The starting design was a 63-residue minibinder aimed at a bacterial BrnT family toxin.

Target sequence: MCVGQVVFEWNNEKNAKNKKKHGVDFEEAITIFFNMPLRVVFDPDHSEKEDRYIAIGISIKSRTLVVVHCESEDGKLVRIISARKATKNEAKILLGE

Starting binder sequence: GPNKILELKLEIPKDVDLSEDEAREYLQEQVREMAKENGMDEEKALEMFGGFIEMVIEEAKSQ

Predicted starting complex, target first:
């Protein structure tokens, strides 16, 4: 049996604030994890109890997003912290430019 | 406020010889079930998780 397994989690109030502030909800944000290209950078400065990462990828709305998230050690639990549109320079990093 | 938890577990049985298209349909039905359990629109869920379905198919092909 071949198994794909992931759990996404977020705070509903943070999702609402993020949508109001950045025009991005977390439902769109998680879609970047299923598309290529995707770049993920570990953030050691914020990795106390869970590993914190910054992901850059392309959403199902064809937008390049920057998504801050925490992951469990096995990567199967992903907690979304914030999401926004990438800047032009950040989008160039994703494309290798 | 309360947290949203969205659990996605997609399985392809290894005992059955499925074509890629049959495997995709099988996984799509699992996404529809997950959508129902979470009060999500089924067609929106299929759009959101289409890439995840393809990742599971590709993993199965590599094994």
């Amino acid at each position: 049996m071949c198994v794909g397994q992931v759990v996404f989690e977020w705070n509903n109030e943070k999702n609402a604030k993020n949508k109001k502030k950045h025009g991005v909800d977390f439902e769109e944000a998680i879609t970047i994890f299923f598309n290529m290209p995707l770049r993920v950078v570990f953030d050691p400065d914020h990795s106390e109890k869970e590993d914190r990462y910054i992901a850059i990828g392309i959403s199902i709305k064809s937008r390049t997003l920057v998504v801050v998230h925490c992951e469990s050690e096995d990567g199967k639990l992903v907690r979304i912290i914030s999401a926004r549109k990438a800047t032009k320079n950040e989008a160039k990093i994703l494309l290798g430019e | 406020g309360p947290n949203k938890i969205l659990e996605l577990k997609l399985e392809i049985p290894k005992d059955v010889d499925l074509s890629e298209d049959e495997a995709r349909e099988y996984l799509q039905e699992q996404v529809r079930e997950m959508a129902k359990e979470n009060g999500m629109d089924e067609e929106k869920a299929l759009e959101m998780f289409g890439g995840f379905i393809e990742m599971v198919i590709e993993e199965a092909k590599s094994q």

Every structure and binding outcome here was predicted by computer, and none was measured in an assay.

The binder's first strand lay antiparallel to a target strand. Backbone hydrogen bonds paired binder Lys4, Leu6, Leu8, Leu10 and Ile12 with target Trp10, Phe8, Val6, Gly4 and Cys2, respectively. Alongside, the binder's second helix set Met48, Phe49, Phe52 and Met55 against a largely nonpolar surface that included target Val6, Ile30 and Phe34. Each round edited the incumbent, the best design so far, and was judged against it.

## Round 1: positions 3 and 48

As a result of Asn3Glu and Met48Asp, predicted affinity fell sharply, and the binder had no reliable placement. Asn3 had hydrogen-bonded to target Glu9, while Met48 had rested against target Glu27 and Thr31. Each edit put a negative charge near a target glutamate, so repulsion was a plausible cause, particularly where short Asp48 also gave up methionine's nonpolar reach.

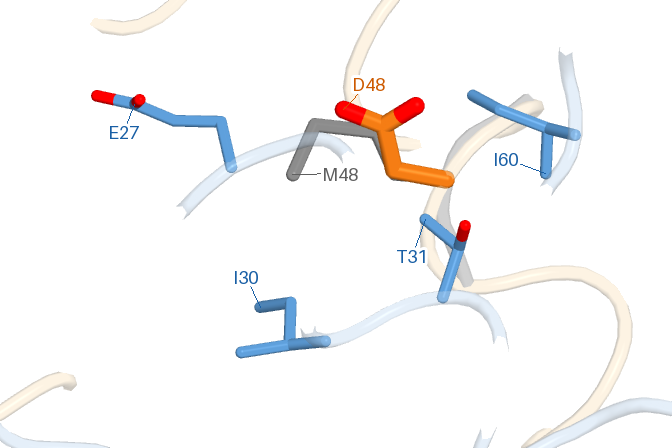
Met48Asp laid onto the earlier design's pose near target Glu27 and Thr31, with the old side chain gray, the new one orange and target residues blue. The close-ups each come from a single predicted structure, whose polar contacts are dashed; the description keeps to bonds found in a majority of the models.

## Round 2: positions 4 and 13

According to the model, Lys4Tyr with Pro13Leu likely weakened binding a great deal. No trustworthy pose emerged. Lys4 had laid its flexible chain against target Trp10, where a rigid ring may have fitted poorly. Pro13 had only grazed target Met1, but replacing a proline also loosens the backbone, so either edit could have been responsible.

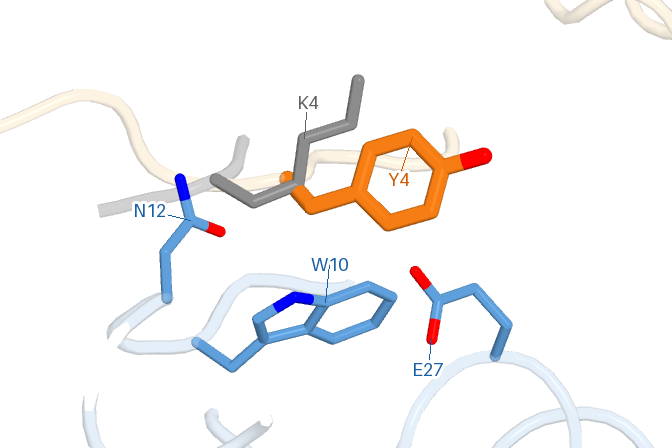
Lys4Tyr with target Trp10, Asn12 and Glu27.

## Round 3: positions 4 and 52

The binder bearing Lys4Leu and Phe52His was predicted to stick far less well than the incumbent, and its position became uncertain. Phe52 had covered target Gly4, Gln5, Val6 and Phe34, spanning strand and helix. Histidine is smaller and more polar, probably a poor match for that greasy patch. The effect of Leu4 beside target Trp10 could not be separated out.

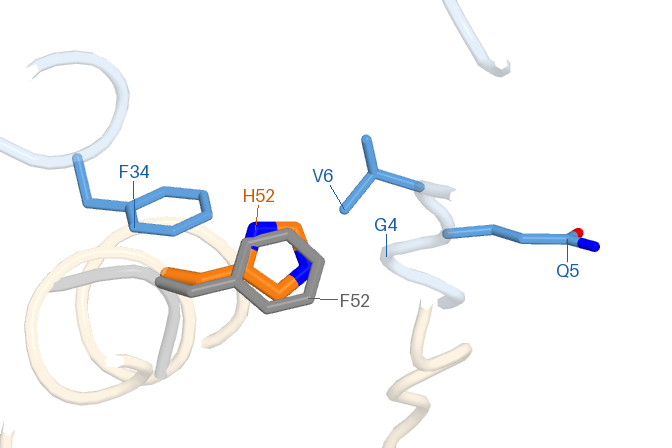
Phe52His laid onto the earlier design's pose, with target Gly4, Gln5, Val6 and Phe34.

## Round 4: positions 52 and 59

Bearing Phe52Val and Glu59Tyr, the binder was expected to bind much less strongly. The model could not dock it with confidence. Target Gly4 has no side chain and leaves room for a broad ring, which short valine probably could not fill. Tyr59 also added bulk where Glu59 had touched target Cys2.

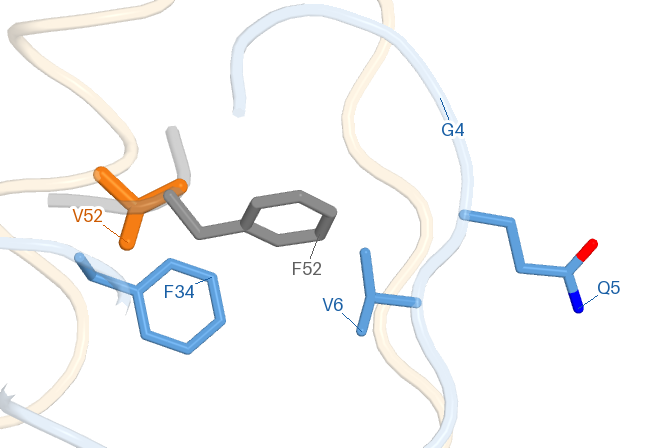
Phe52Val with target Gly4, Gln5, Val6 and Phe34.

## Round 5: positions 7 and 52

Glu7Gln and Phe52Leu yielded a binder predicted to grip far less firmly than the incumbent, again without a dependable pose. Glutamine kept the shape of Glu7, which had leaned on target Val7, so suspicion fell more on Leu52. Leucine is hydrophobic but lacks a flat aromatic face, suggesting that shape mattered here as well as greasiness.

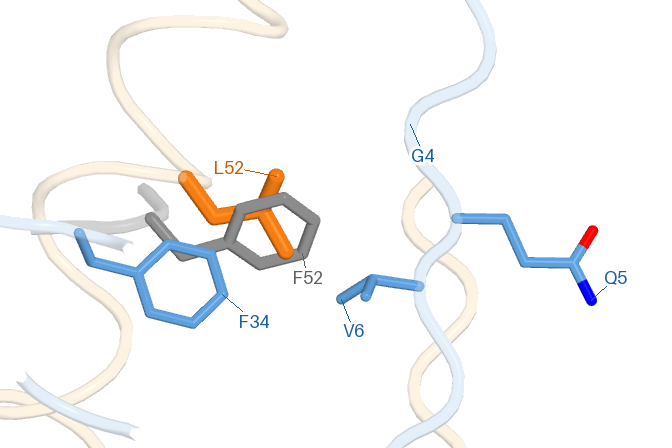
Phe52Leu with target Gly4, Gln5, Val6 and Phe34.

## Round 6: positions 2 and 52

Pro2Leu with Phe52Trp: a worse binder, by prediction. Trp52 still reached target Gly4, Val6 and Phe34, but no longer Gln5. Leu2 kept the backbone pairing with target Asn12 while losing another hydrogen bond to it. Along the strand, contacts with target Val6 and Asn11 appeared, and packing against target Met1, Val3 and Glu9 lapsed. The larger ring may have preserved the pose while nudging the strand.

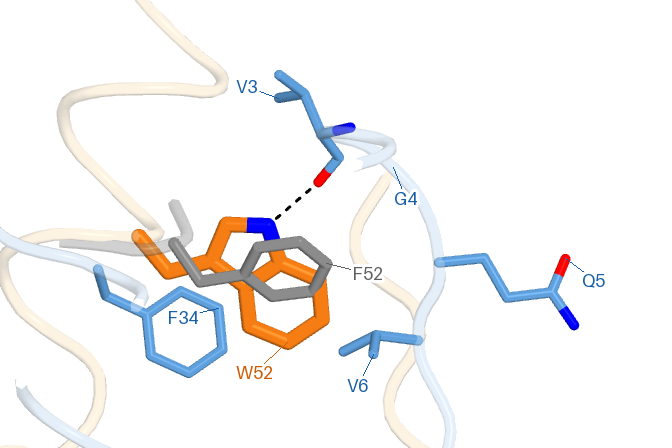
Phe52Trp with target Val3, Gly4, Gln5, Val6 and Phe34.

## Round 7: positions 48 and 52

With Met48Arg and Phe52Trp, computed affinity dropped steeply, and no convincing complex formed. Since Trp52 had allowed a pose in the previous round, Arg48 was the likelier disruptor. Although arginine could in principle pair with target Glu27, both charges tried at position 48 had now accompanied large losses, hinting that the site preferred an uncharged chain.

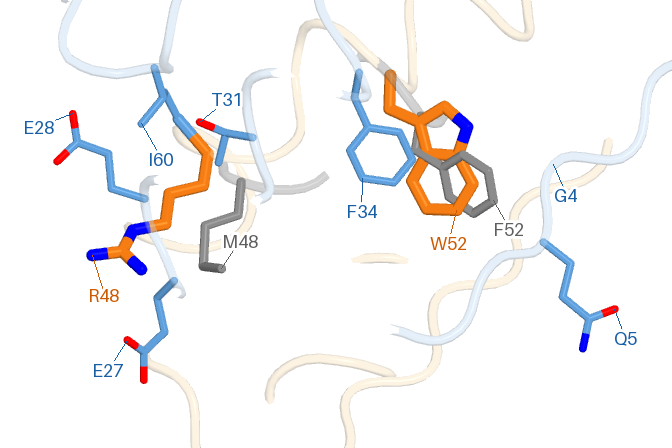
Met48Arg and Phe52Trp with target Gly4, Gln5, Glu27, Thr31 and Phe34.

## Round 8: positions 7 and 14

From what the model said, Glu7Lys with Lys14Thr likely enhanced binding. Lys7 leaned on target Val7 as glutamate had. Lys14 had merely rested on target Met1, whereas Thr14 hydrogen-bonded to its backbone and also touched target Cys2. A short hydroxyl-bearing side chain plausibly pinned this end of the strand pair.

Elsewhere, binder Lys44 reached target Glu27 and binder Phe49 reached target Phe8, while binder Met48 left target Thr31. Both edits were carried into the new incumbent.

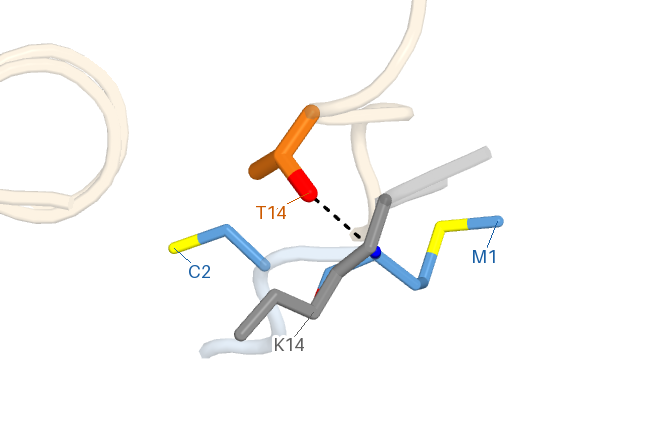
Lys14Thr with target Met1 and Cys2.

## Round 9: positions 55 and 56

The binder carrying Met55Phe and Val56Ala was modelled as sticking far less well than the incumbent. Met55 had lain against target Phe34, but Phe55 found no lasting contact. Val56 had skimmed target Cys2 and Gly4, and Ala56 met target Val3 instead. Binder Leu10 gained a backbone bond to target Val3, and binder Asn3 lost its bond to target Glu9. Reshaping this helix face seemed to have disturbed the strand pairing.

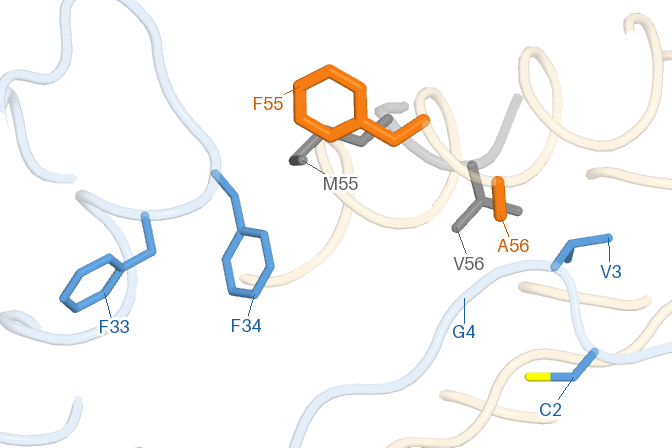
Met55Phe and Val56Ala with target Cys2, Val3, Gly4 and Phe34.

## Round 10: positions 13 and 44

With the Pro13Trp and Lys44Val substitutions, the binder was predicted to bind much more weakly. Trp13 made fuller contact with target Met1 than proline had, but Val44 lost the contact that Lys44 had made with target Glu27. Removing a long, positive side chain beside that acid may have cost more than the new ring offered.

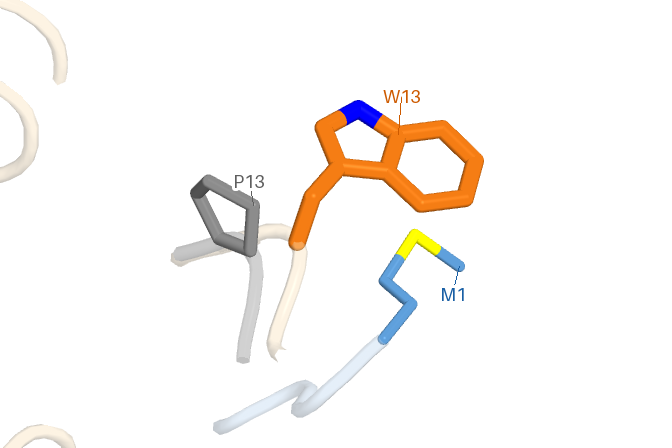
Pro13Trp with target Met1.

## Round 11: positions 9 and 56

Lys9Thr and Val56Met gave a binder expected to grip more firmly than the incumbent. Thr9 traded lysine's contact with target Val3 for a hydrogen bond to target Gln5, and threonine's branched shape generally suits strands. Met56 settled across target Cys2, Val3 and Gly4, apparently filling space that valine had hardly reached, although binder Ala60 lost touch with target Cys2. Either edit could have supplied the gain, and both joined the incumbent.

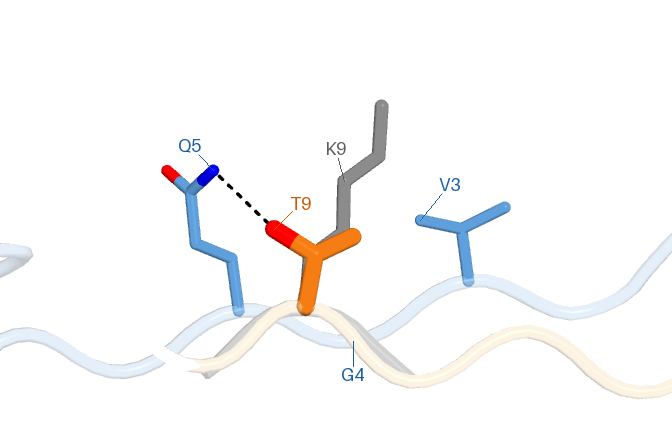
Lys9Thr with target Val3, Gly4 and Gln5.

## Round 12: positions 3 and 44

Asn3Glu with Lys44Arg: essentially no change in predicted binding. Glu3 gave up asparagine's contacts with target Glu9 and Trp10 and hydrogen-bonded to target Asn11 instead, while binder Ile5 lost touch with target Glu9. Arg44 did what Lys44 did in this incumbent, forming a salt bridge with target Asp25 and resting on target Glu27.

The incumbent stayed. That Glu3 was tolerated here pointed toward Asp48 as the greater problem in round 1.

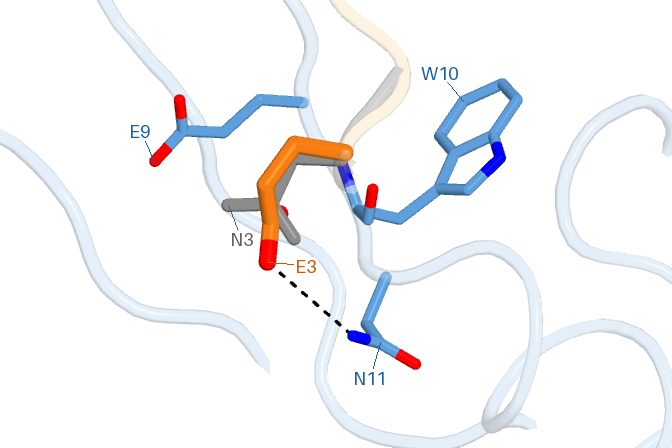
Asn3Glu with target Glu9, Trp10 and Asn11.

## Round 13: positions 4 and 6

As a result of Lys4Met and Leu6Ile, predicted affinity increased. Both positions kept their backbone bonds, to target Trp10 and Phe8 respectively, and both still packed against target Trp10, so the contacts did not explain the gain. Methionine may have offered the ring a chain as pliable as lysine's without the charge, and isoleucine may have steadied the strand. The pair was carried forward.

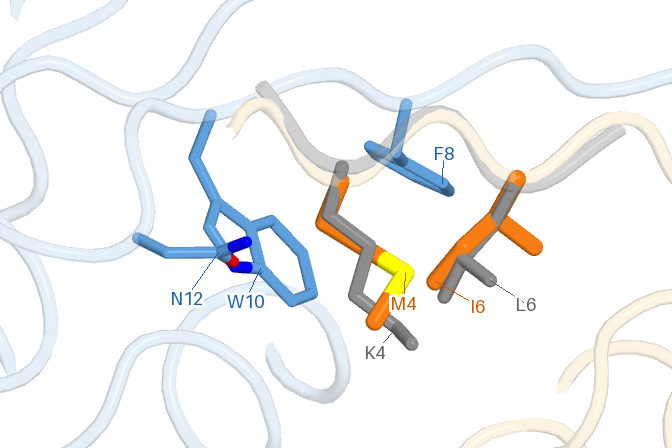
Lys4Met and Leu6Ile with target Phe8, Trp10 and Asn12.

## Round 14: positions 6 and 10

By the model's account, Ile6Tyr with Leu10Asn likely diminished binding severely, leaving no credible pose. Ile6 and Leu10 had paired with target Phe8 and Gly4 through the backbone, but such bonds depend on side chains that support the strand's shape. Tyrosine may have crowded target Trp10, and asparagine is both polar and a poor strand former.

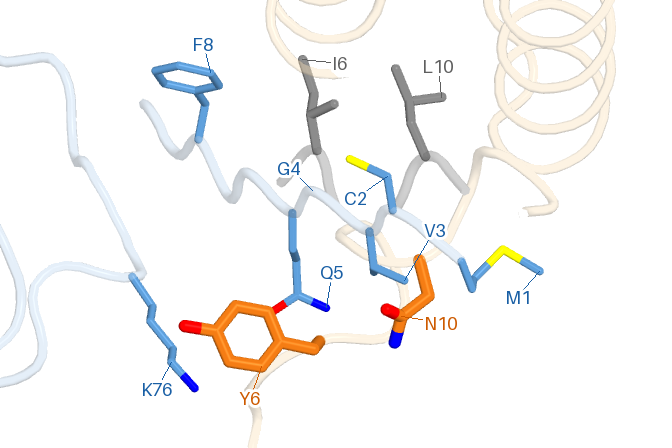
Ile6Tyr and Leu10Asn laid onto the earlier design's pose, with target Gly4, Gln5 and Phe8.

## Round 15: positions 7 and 13

The binder bearing Lys7Glu and Pro13Phe was predicted to stick about as well as the incumbent, which was retained. Glu7 kept the contact with target Val7 and added a hydrogen bond to target Gln5. Phe13 lay against target Met1, which proline had only brushed, while binder Ile12 stopped packing against target Cys2.

Position 7 seemed to accept either charge, hinting that Thr14 had mattered more in round 8. Tolerance of a ring at position 13 likewise cast suspicion on Val44 in round 10.

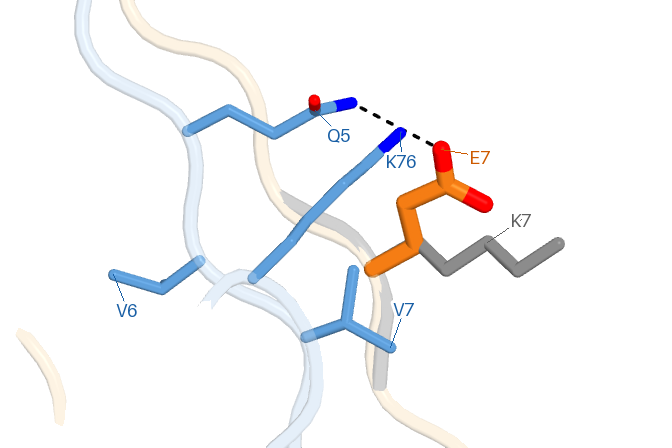
Lys7Glu with target Gln5, Val6 and Val7.

## Round 16: positions 3 and 8

Bearing Asn3Phe and Leu8Phe, the binder was expected to bind far less strongly, and it could not be placed reliably. Phe3 could not reproduce asparagine's side-chain hydrogen bond to target Glu9. Leu8 had paired with target Val6 in the middle of the strand, where a ring may have overfilled the space beside the binder's helix.

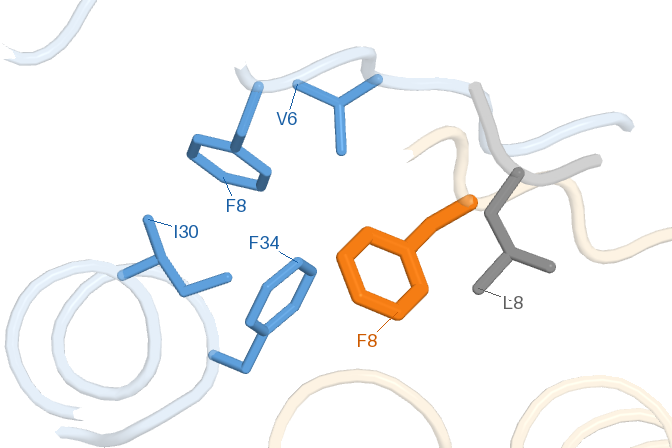
Leu8Phe with target Val6, Phe8, Ile30 and Phe34.

## Round 17: positions 48 and 49

Met48Phe and Phe49Trp produced a binder computed to grip much less firmly than the incumbent. Phe48 kept target Glu27 but exchanged target Ile30 for Thr31 and Ile60. Trp49 retained target Phe8, Ile30 and Phe34 and added Val6, while binder Lys44 lost target Glu27. The larger rings touched more of the target, yet may have wedged the helix out of its best seat.

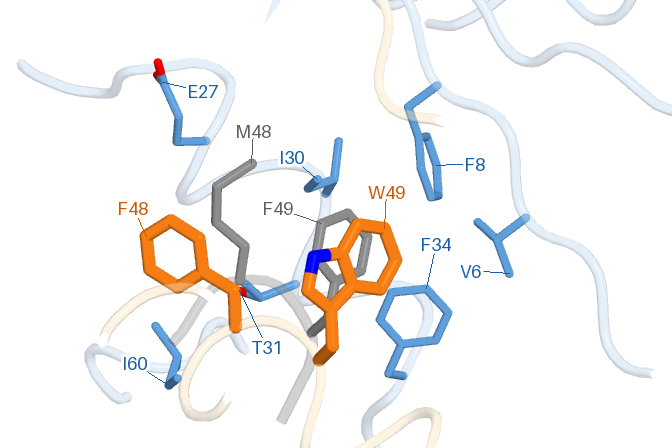
Phe49Trp and Met48Phe with target Val6, Phe8, Glu27, Ile30, Thr31, Phe34 and Ile60.

## Round 18: positions 6 and 10

Ile6Val with Leu10Ile: a far worse binder in the model, with no settled pose. Both edits were conservative, and both residues favor strands, so strand preference could not explain the loss. Valine may have been too short to pack against target Trp10, or isoleucine's branching may have fitted badly opposite target Gly4.

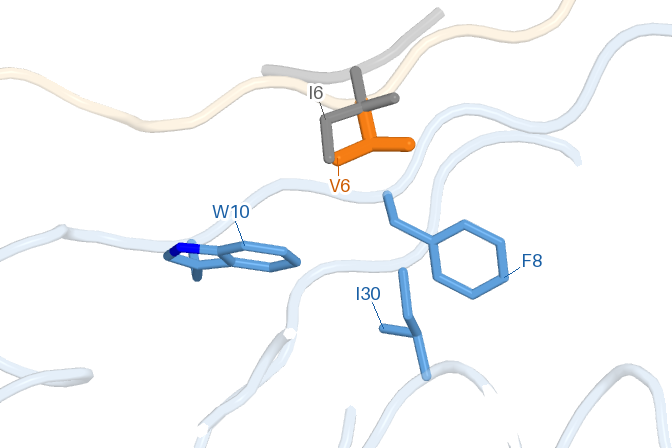
Ile6Val with target Phe8, Trp10 and Ile30.

## Round 19: positions 49 and 52

As a result of Phe49Tyr and Phe52Met, predicted affinity decreased greatly, and the pose became unreliable. Phe49 had nestled among target Phe8, Ile30 and Phe34, where tyrosine's hydroxyl would probably have lacked a partner. Met52 removed the flat ring over target Gly4 and Val6. Either change could have undermined the hydrophobic center of the interface.

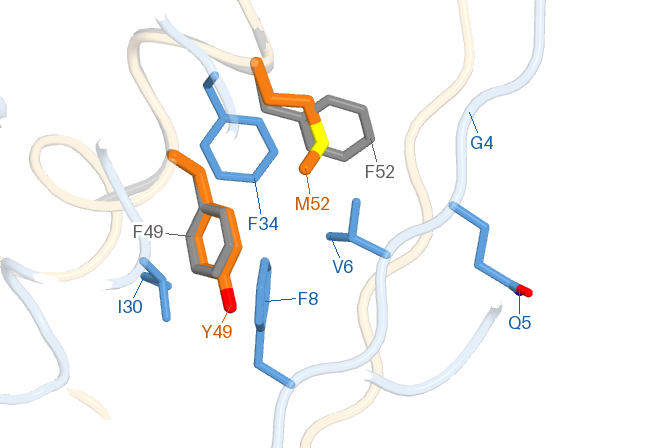
Phe52Met and Phe49Tyr laid onto the earlier design's pose, with target Gly4, Val6, Phe8, Ile30 and Phe34.

## What the target wants from a binder

The best design came from round 13 and carried Lys4Met, Leu6Ile, Glu7Lys, Lys9Thr, Lys14Thr and Val56Met. It was predicted to bind far better than the start, with a confidently modelled interface.

Final binder sequence: GPNMIIKLTLEIPTDVDLSEDEAREYLQEQVREMAKENGMDEEKALEMFGGFIEMMIEEAKSQ

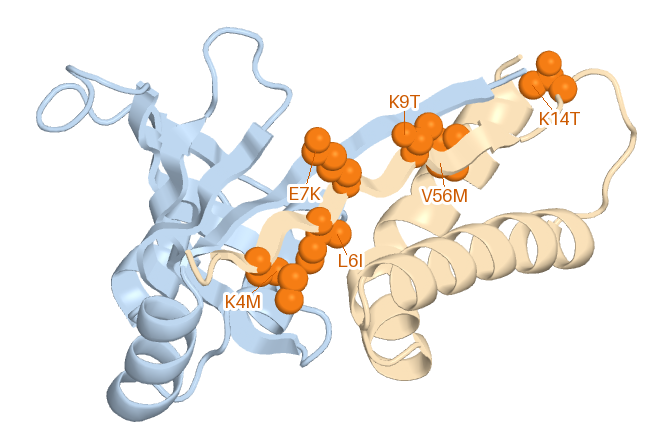
The whole final complex, with the target pale blue, the binder pale orange and side chains that differ from the start as orange spheres.

Because edits came in pairs, preferences at single positions remain inferences. The predictions favor a binder strand paired along the target from Cys2 to Asn12, with Met4 and Ile6 against target Trp10 and leucines at binder positions 8 and 10. They also favor short hydrogen-bonding side chains at binder positions 9 and 14, reaching target Gln5 and the backbone of target Met1. Binder positions 3, 7 and 13 appeared more forgiving.

On the binder's helix, the predictions favor Phe49 and Phe52 over the patch formed by target Gly4, Val6, Phe8, Ile30 and Phe34. Flexible methionines suited the flanking binder positions 48, 55 and 56, and lysine or arginine suited position 44, near target Asp25 and Glu27.

The predictions argue against replacing either central phenylalanine, putting a charge at position 48, shortening position 44, or adding rings at binder positions 4, 6, 8, 48 and 55. Where strand and helix met the target together, close fit appeared to count for more than added bulk.